The starting design is a 63-residue minibinder directed at CsiR, an HTH-type transcriptional repressor from Micromonospora. All structures and binding outcomes described here are computed predictions, not measurements.

Target sequence: MATTRRSTVLSDASDDGRVGAGGADGQHRTLADSATAILHEAILTGRLPAGTPLRLNEMADLLGMSMSPVRESIRRLAAIGLVEVVQHKGAWVMPLTVEDAVDTHEARIAMETALVERAATRFTAEDARRAEAALDEHIAASARGDATAARRAHTDFHFTIYRSAGSRWLLRGLEPVWENSERYRFATVTPTGQNEERVREHRAILDACVAGDVAAAVAAVQVHIQHAADRVIGKMNTDAAAVPTAREPGHPSTGR

Starting design: MTIEEAEKLADEMEEEYKKRVDYSDPKDRHDFYTIRSLILAGVELKPDRTKEEVEELFKAYLL

A model of the two together, with the target as the first chain:
């Protein structure tokens, strides 16, 4: 505490020779920002498994911070659907179920086809360059095994395209659905599970947008999401059939 | 302690954890990785954590 607060207290004198805790990036994160980022990645990658209880005092101890920034981070994660908060009972990482996986991917199809339908009529050369760069990074990060970079680049690719639609509310509405679908993907397939079919699917979406071919863009997005759903749901059903005990994935009371 | 020292300590604690649990069980591996990830993040956020404090966290939440 004193080290961090001391740097803040001395900011007018120490700015000449010292960068704050953020180093060369010149940006200072709050503790709540840091806790949110750490927990967000841990949930998406499954390091905090579905159904894990999030006990405030335990999280504060493990992260080395007070309860206040941890409580704030839990509220932020609940707002985007990654955590369930039951007043006076506690918080849990949202469970994983086949029903929720199906619902999540159906919502993705509905929203993302609407977005790409509009984006394809508005797609500029600059949009194409940005989407191409994101696709290239997705491939490179997957090849080097950097799951975090690969996940971010995958999101950047799709959302660069969807921003061309000019629909702030569809984009905002999609974000929690997107985050939930990523959670299912990481739980059921390897984070570096890039394959030639997925690469071709992403390329087909981009090419249709560059061409301004609305029908092709919509069809390419729908096929891509349906294939993603089939992989996730198929794996979940196979995993459920292979478990010989009473263990149930995603149930909050069984999160141990 | 440094993040490098904490990573070495986490490796040592993983070996102790393997003695207590069926480490081939995915849940037990996830439990260790969950605690490890949060403890190391805490060391990064608060480098003045001591080796003894970090060891106690592993014991409290895994052992």
């Amino acid at each position: 505490m004193a080290t961090t607060r001391r740097s803040t207290v001395l900011s007018d004198a120490s700015d000449d020779g010292r960068v704050g805790a953020g180093g060369a990036d010149g940006q200072h994160r709050t503790l709540a920002d840091s806790a949110t980022a750490i927990l967000h990645e841990a949930i998406l990658t499954g390091r905090l498994p579905a159904g894990t209880p999030l006990r405030l005092n335990e999280m504060a101890d493990l992260l080395g911070m007070s309860m206040s920034p941890v409580r704030e981070s839990i509220r932020r994660l609940a707002a985007i659907g990654l955590v369930e908060v039951v007043q006076h009972k506690g918080a849990w990482v949202m469970p994983l179920t086949v029903e929720d996986a199906v619902d999540t991917h159906e919502a993705r199809i509905a929203m993302e086809t609407a977005l790409v339908e509009r984006a394809a009529t508005r797609f500029t050369a600059e949009d194409a360059r940005r989407a191409e760069a994101a696709l290239d990074e997705h491939i490179a990060a997957s090849a080097r095994g950097d799951a975090t970079a690969a996940r971010r680049a995958h999101t950047d690719f799709h959302f660069t395209i969807y921003r061309s639609a000019g629909s702030r509310w569809l984009l905002r509405g999609l974000e929690p659905v997107w985050e939930n679908s990523e959670r299912y993907r990481f739980a059921t397939v390897t984070p570096t599970g890039q394959n030639e079919e997925r690469v071709r699917e992403h390329r087909a979406i981009l090419d249709a947008c560059v061409a301004g071919d609305v029908a092709a863009a919509v069809a390419a997005v729908q096929v891509h999401i349906q294939h993603a759903a089939d992989r996730v749901i198929g794996k979940m059903n196979t995993d459920a059939a292979a478990v010989p005990t009473a263990r149930e994935p995603g149930h909050p009371s069984t999160g141990r | 302690m440094t993040i490098e020292e904490a990573e070495k300590l986490a490796d040592e604690m993983e070996e102790e954890y393997k003695k207590r649990v069926d480490y081939s069980d995915p849940k037990d591996r996830h439990d260790f990785y969950t605690i490890r990830s949060l403890i190391l993040a805490g060391v990064e956020l608060k480098p003045d954590r001591t080796k003894e404090e970090v060891e106690e966290l592993f014991k409290a939440y895994l052992l």

The binder rests on the target mainly through its second helix. Binder I35, L38 and I39 gather around target L62, while binder A41 and L45 cover target I38. From the following loop, binder R49 hydrogen-bonds to the target backbone, and in the third helix binder L57 and Y61 meet target D61. Each design below is made from the baseline, the best design up to that point, and compared with it.

## Design 1: K27->Q/L38->R

Both changes lie in the second helix, where K27 has no lasting target contact and L38 nestles against target M59, L62 and L63. Predicted affinity decreases sharply, and no reliable binding mode emerges. A charge in this hydrophobic patch is the likely cause, although the two changes are not separated.

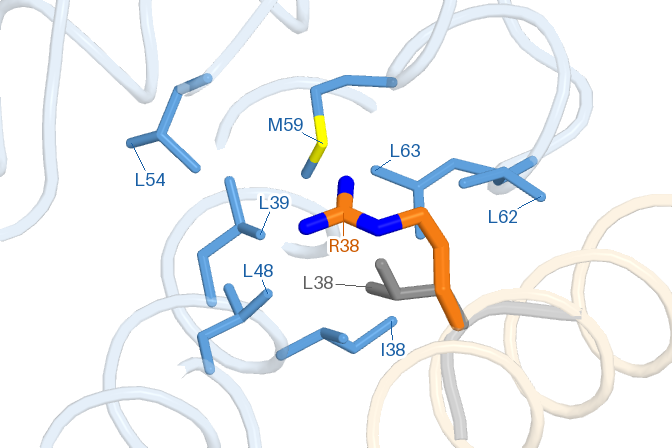
L38->R overlaid on the earlier pose near target M59, L62 and L63, with the old side chain gray, the new one orange and target residues blue. Each close-up shows one of several predicted models, with close polar atoms joined by dashes; only those that persist from model to model count as bonds in the text.

## Design 2: L45->I/R49->L

Binder L45 ends the second helix against target S34 and I38, and loop residue R49 hydrogen-bonds to the backbone of target D61 and L62. The calculation strongly disfavors the pair and cannot place the binder with confidence. A leucine side chain cannot donate arginine's hydrogen bonds, and beta-branched isoleucine may fit poorly at the helix end.

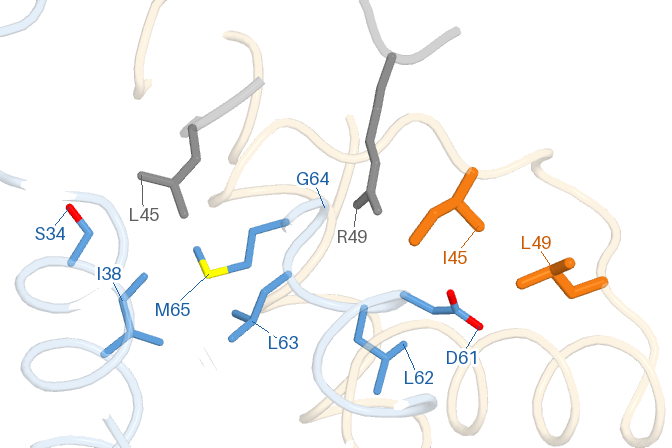
L45->I/R49->L overlaid on the earlier pose, with target S34, I38, D61 and L62.

## Design 3: I39->M/K46->N

Binder I39, in the second helix, leans on target L62, while K46 in the loop only grazes target G64. The predicted effect is positive, and this design becomes the baseline. N46 hydrogen-bonds to the backbone of target L63, whereas M39 scarcely reaches target L62. The short amide's bond is therefore the more plausible source of the gain, though neither change is tested alone.

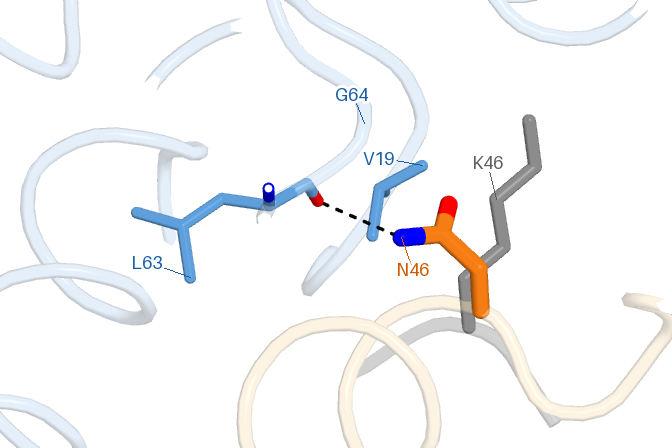
K46->N beside target L63 and G64, with the old binder overlaid on the new pose.

## Design 4: T34->S/A41->L

In the second helix, T34 contacts target T52 and A41 contacts target I38. Predicted affinity increases, and both changes are carried forward. Binder S34 stays against target T52, and L41 spans target I38 and A42. The binder shifts, so that its E44 forms a salt bridge with target R47 and its H30 leaves target P49 and T52. Leucine may fill hydrophobic space that alanine leaves open, but serine could also contribute.

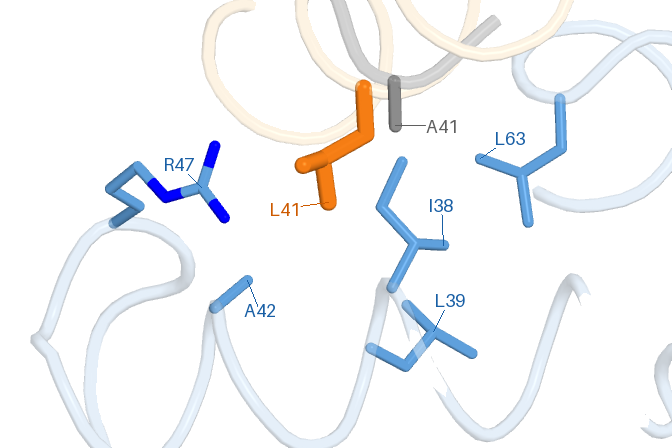
A41->L among target I38, A42 and R47.

## Design 5: Y33->M/M39->I/A60->K

Neither Y33 in the second helix nor A60 in the third touches the target consistently; M39 by now rests on target L62. The calculation favors this combination, which becomes the baseline. K60 forms a salt bridge with target D61, the restored I39 contacts target L62, and M33 brushes target P49.

The pose moves again: binder H30 hydrogen-bonds to the backbone of target A50, while binder I35 and L57 lose contact with target L62 and D61, respectively. The added charge pairing is a reasonable explanation, although its share of the gain is unknown.

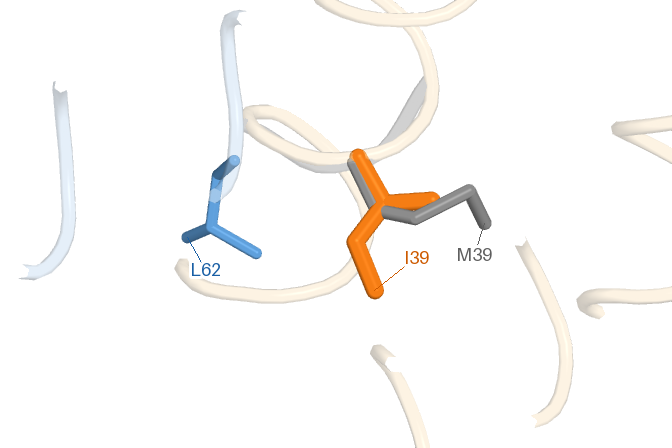
M39->I next to target L62.

## Design 6: H30->K/S34->I/L45->I

Along the second helix, H30 engages target A50 and G51, binder S34 hydrogen-bonds to target T52, and L45 lies against target S34, I38 and L63. The predicted effect is strongly negative, leaving the binder's placement uncertain. Lost hydrogen bonds to the target loop may contribute. L45->I also appears in design 2, which casts suspicion on it without isolating it.

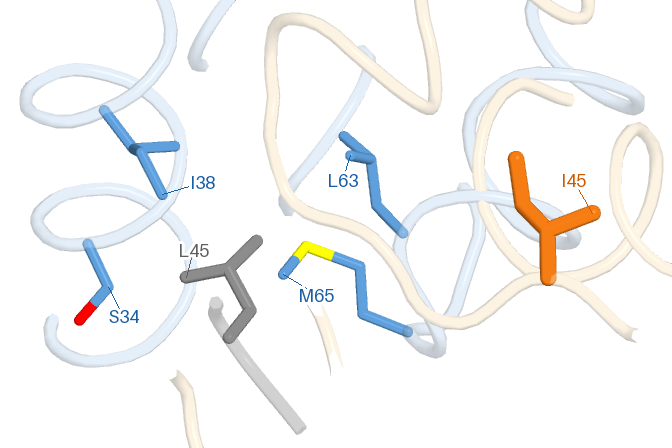
L45->I overlaid on the earlier pose, with target S34, I38 and L63.

## Design 7: H30->I/S34->I

Binder H30 and S34, the hydrogen-bond partners of target A50 and T52, change again, this time with L45 retained. Predicted affinity decreases. I30 makes no sustained contact, and I34 touches target T52 without a hydrogen bond. Binder M33 settles onto target P49, but binder S37 loses target L48. This target loop appears to prefer polar partners to added hydrophobic bulk.

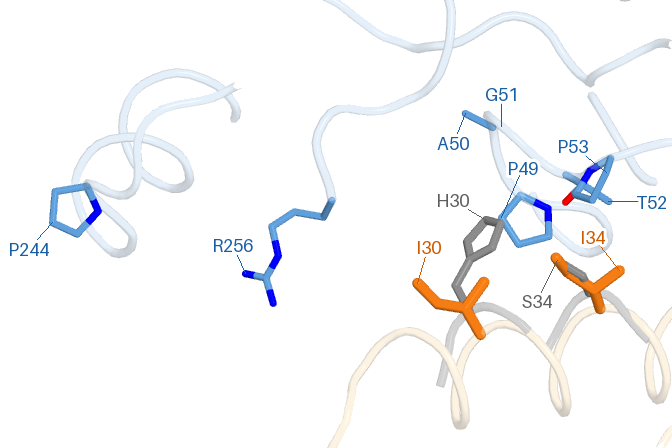
H30->I/S34->I beside target P49, A50, G51 and T52.

## Design 8: I39->V/G42->E/E44->R

All three positions are in the second helix. I39 meets target L62, G42 skims target L62 and L63, and E44 contacts target I38 while pairing with target R47. The design is heavily disfavored by the calculation and has no dependable pose. Arginine probably repels target R47, and glutamate may crowd the target leucines with a charged group. Valine could also offer less packing surface.

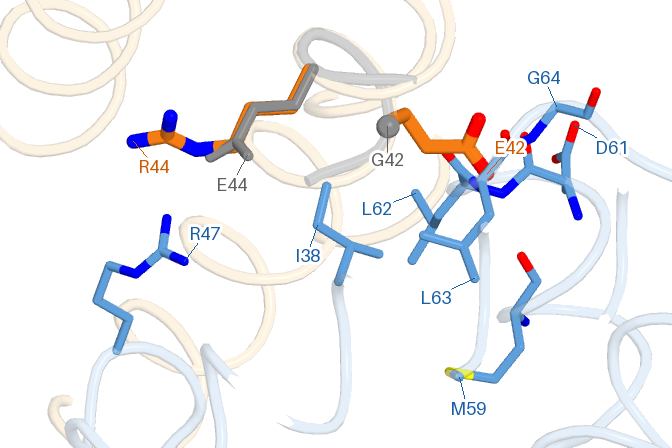
G42->E/E44->R overlaid on the earlier pose, with target I38, R47, L62 and L63.

## Design 9: R49->D/L57->N

Loop residue R49 bonds to the backbone of target D61 and L62, and L57 in the third helix sits against target L62. A large decrease in predicted affinity follows, with no well-defined complex. Aspartate is probably ill suited to the carbonyl oxygens at the end of this target helix, while asparagine puts a polar group beside a leucine.

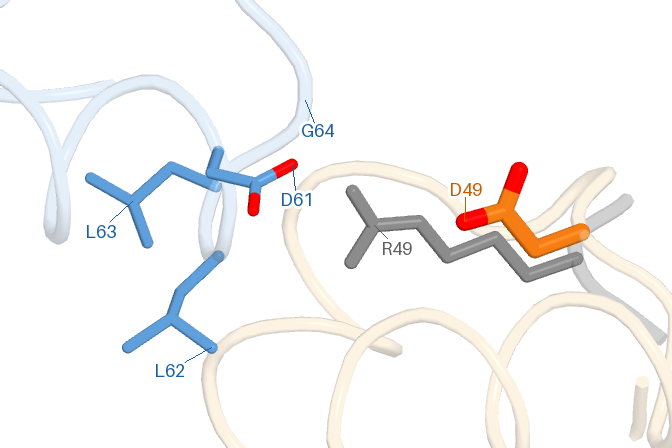
R49->D overlaid on the earlier pose, with target D61 through G64.

## Design 10: L57->I/Y61->L

In the third helix, L57 touches target L62, and Y61 lies across target E58, D61 and L62, hydrogen-bonding to the aspartate. The predicted effect is markedly negative, and the binder finds no reliable position. Leucine lacks tyrosine's broad ring and hydroxyl, which may explain the loss, although altered branching at position 57 could matter too.

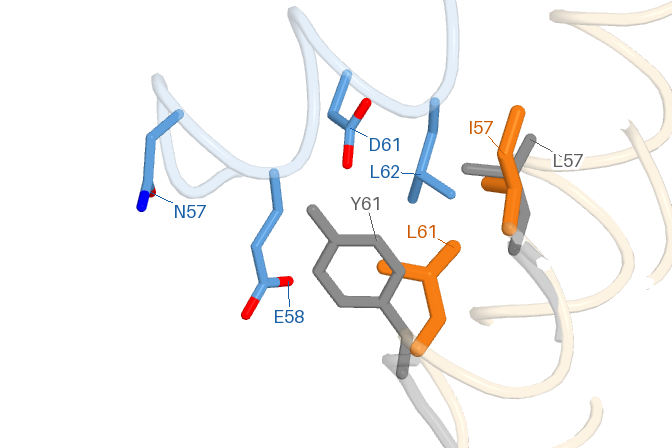
L57->I/Y61->L overlaid on the earlier pose, with target E58, D61 and L62.

## Design 11: E44->I/R49->F

Binder E44 in the second helix touches target I38 and pairs with target R47; R49 in the loop holds the backbone of target D61 and L62. The calculation disfavors these changes. I44 keeps the contact with target I38, F49 lies against target R5, L63 and G64, and binder L57 regains target D61. The added packing apparently does not repay the lost salt bridge and hydrogen bonds.

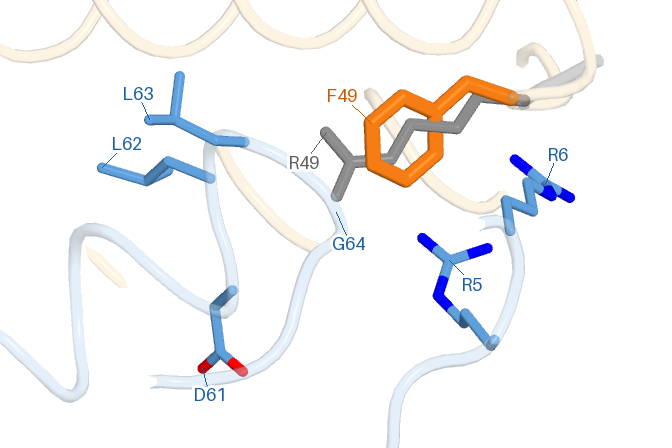
R49->F near target R5, L63 and G64, with the old binder overlaid on the new pose.

## Design 12: S37->N/L41->I/R49->H

In the second helix, S37 bonds to the backbone of target R47 and touches target L48, while L41 covers target I38 and A42. R49 supplies the loop's bonds to target D61 and L62. Here predicted affinity decreases.

N37 preserves the backbone bond and I41 contacts target I38, L48 and L63, but H49 only grazes target L63 and G64. Despite some new packing elsewhere, binder N46 loses its bond to target L63, and binder E44 leaves target I38. Weaker anchoring of the binder loop is a likely cause.

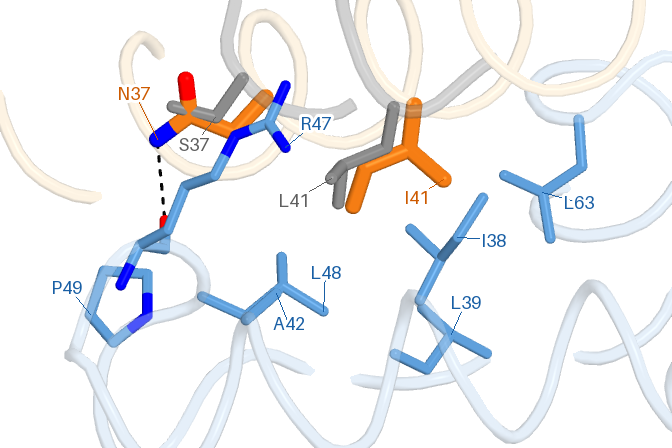
S37->N/L41->I among target I38, R47, L48 and L63.

## Design 13: S37->E/I39->W

Second-helix residue S37 engages the backbone of target R47 and touches target L48, and I39 rests on target L62. The predicted effect is negative. E37 forms a salt bridge with target R47 in place of the backbone bond. W39 contacts target L62, while binder L57 moves from that leucine to target D61. Tryptophan's bulk may disturb the packing, but the contacts do not clearly explain the result.

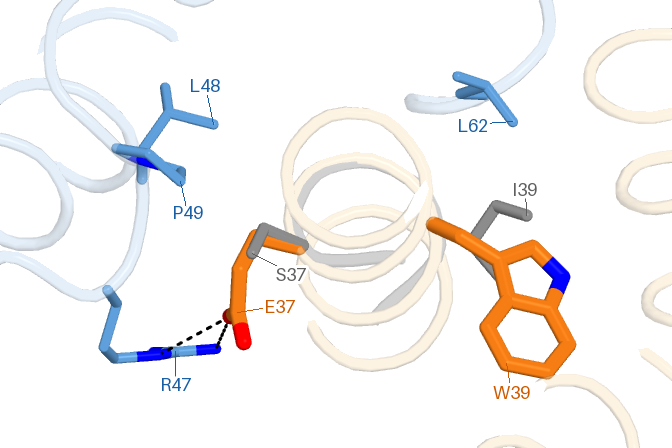
S37->E/I39->W near target R47, L48 and L62, with the old binder overlaid on the new pose.

## Design 14: G42->I/R49->F

Binder G42, in the second helix, lightly touches target L62 and L63, near the backbone bonds from R49 to target D61 and L62. Predicted affinity decreases steeply, and no trustworthy pose remains. Because design 11 retains a pose with F49, the larger loss here suggests that position 42 has little room for a bulky side chain, consistent with design 8.

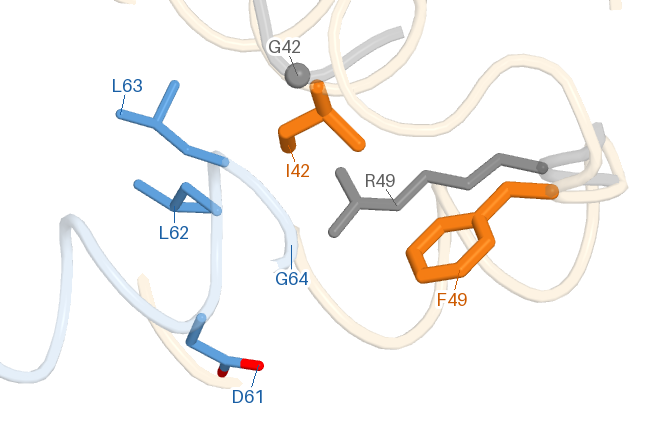
G42->I/R49->F overlaid on the earlier pose, with target D61 through G64.

## Design 15: M33->Y/R49->L

M33 in the second helix makes glancing contact with target P49, and loop residue R49 bonds to the backbone of target D61 and L62. This pair is strongly disfavored by the calculation. The binder shifts, and neither new side chain holds a stable contact. Earlier baselines accommodate Y33, so removal of the arginine is the more likely cause.

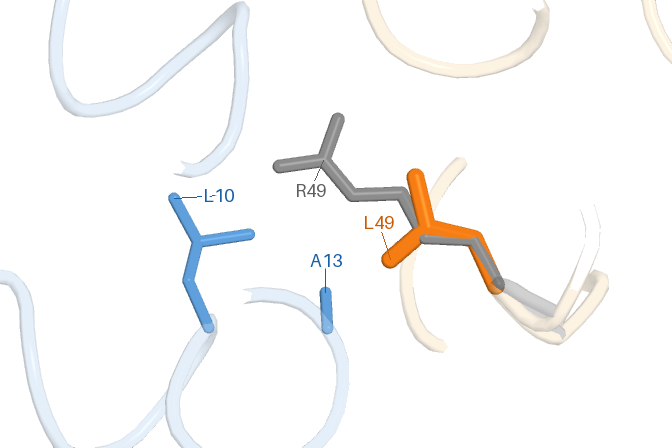
R49->L with target L10 and A13, the old binder overlaid on the new pose.

## Overall comparison

Design 5 is the best of the series, with a predicted affinity far above that of the start. It carries Y33->M/T34->S/A41->L/K46->N/A60->K, and its modelled interface is confident.

Final design: MTIEEAEKLADEMEEEYKKRVDYSDPKDRHDFMSIRSLILLGVELNPDRTKEEVEELFKKYLL

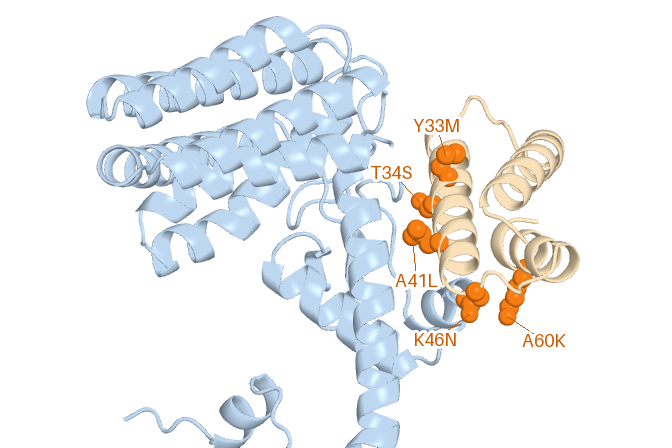
The whole final complex, with the target pale blue, the binder pale orange and side chains that differ from the start as orange spheres.

The predictions favor a hydrophobic center with a polar rim, although every design combines changes, so individual preferences remain inferences. At the center, binder L38, I39, L57 and Y61 enclose target L62, while leucines at binder positions 41 and 45 cover target I38. Glycine at binder position 42 seems to permit a close approach.

At the rim, the favored binder residues are R49 and N46, which hydrogen-bond to the backbone at the end of the target helix bearing D61 through L63. Binder H30, S34 and S37 hydrogen-bond along the target loop from R47 to T52. Binder E44 and K60 complement the charges of target R47 and D61, and binder Y61 adds a hydrogen bond to that aspartate.

The predictions argue most consistently against replacing binder R49, since every design lacking it falls below its baseline. They also disfavor designs that put a charge at binder position 38, bulk at 42 or isoleucine at 45, that remove the acid at 44 or the tyrosine at 61, or that trade rim hydrogen bonds for hydrophobic contact.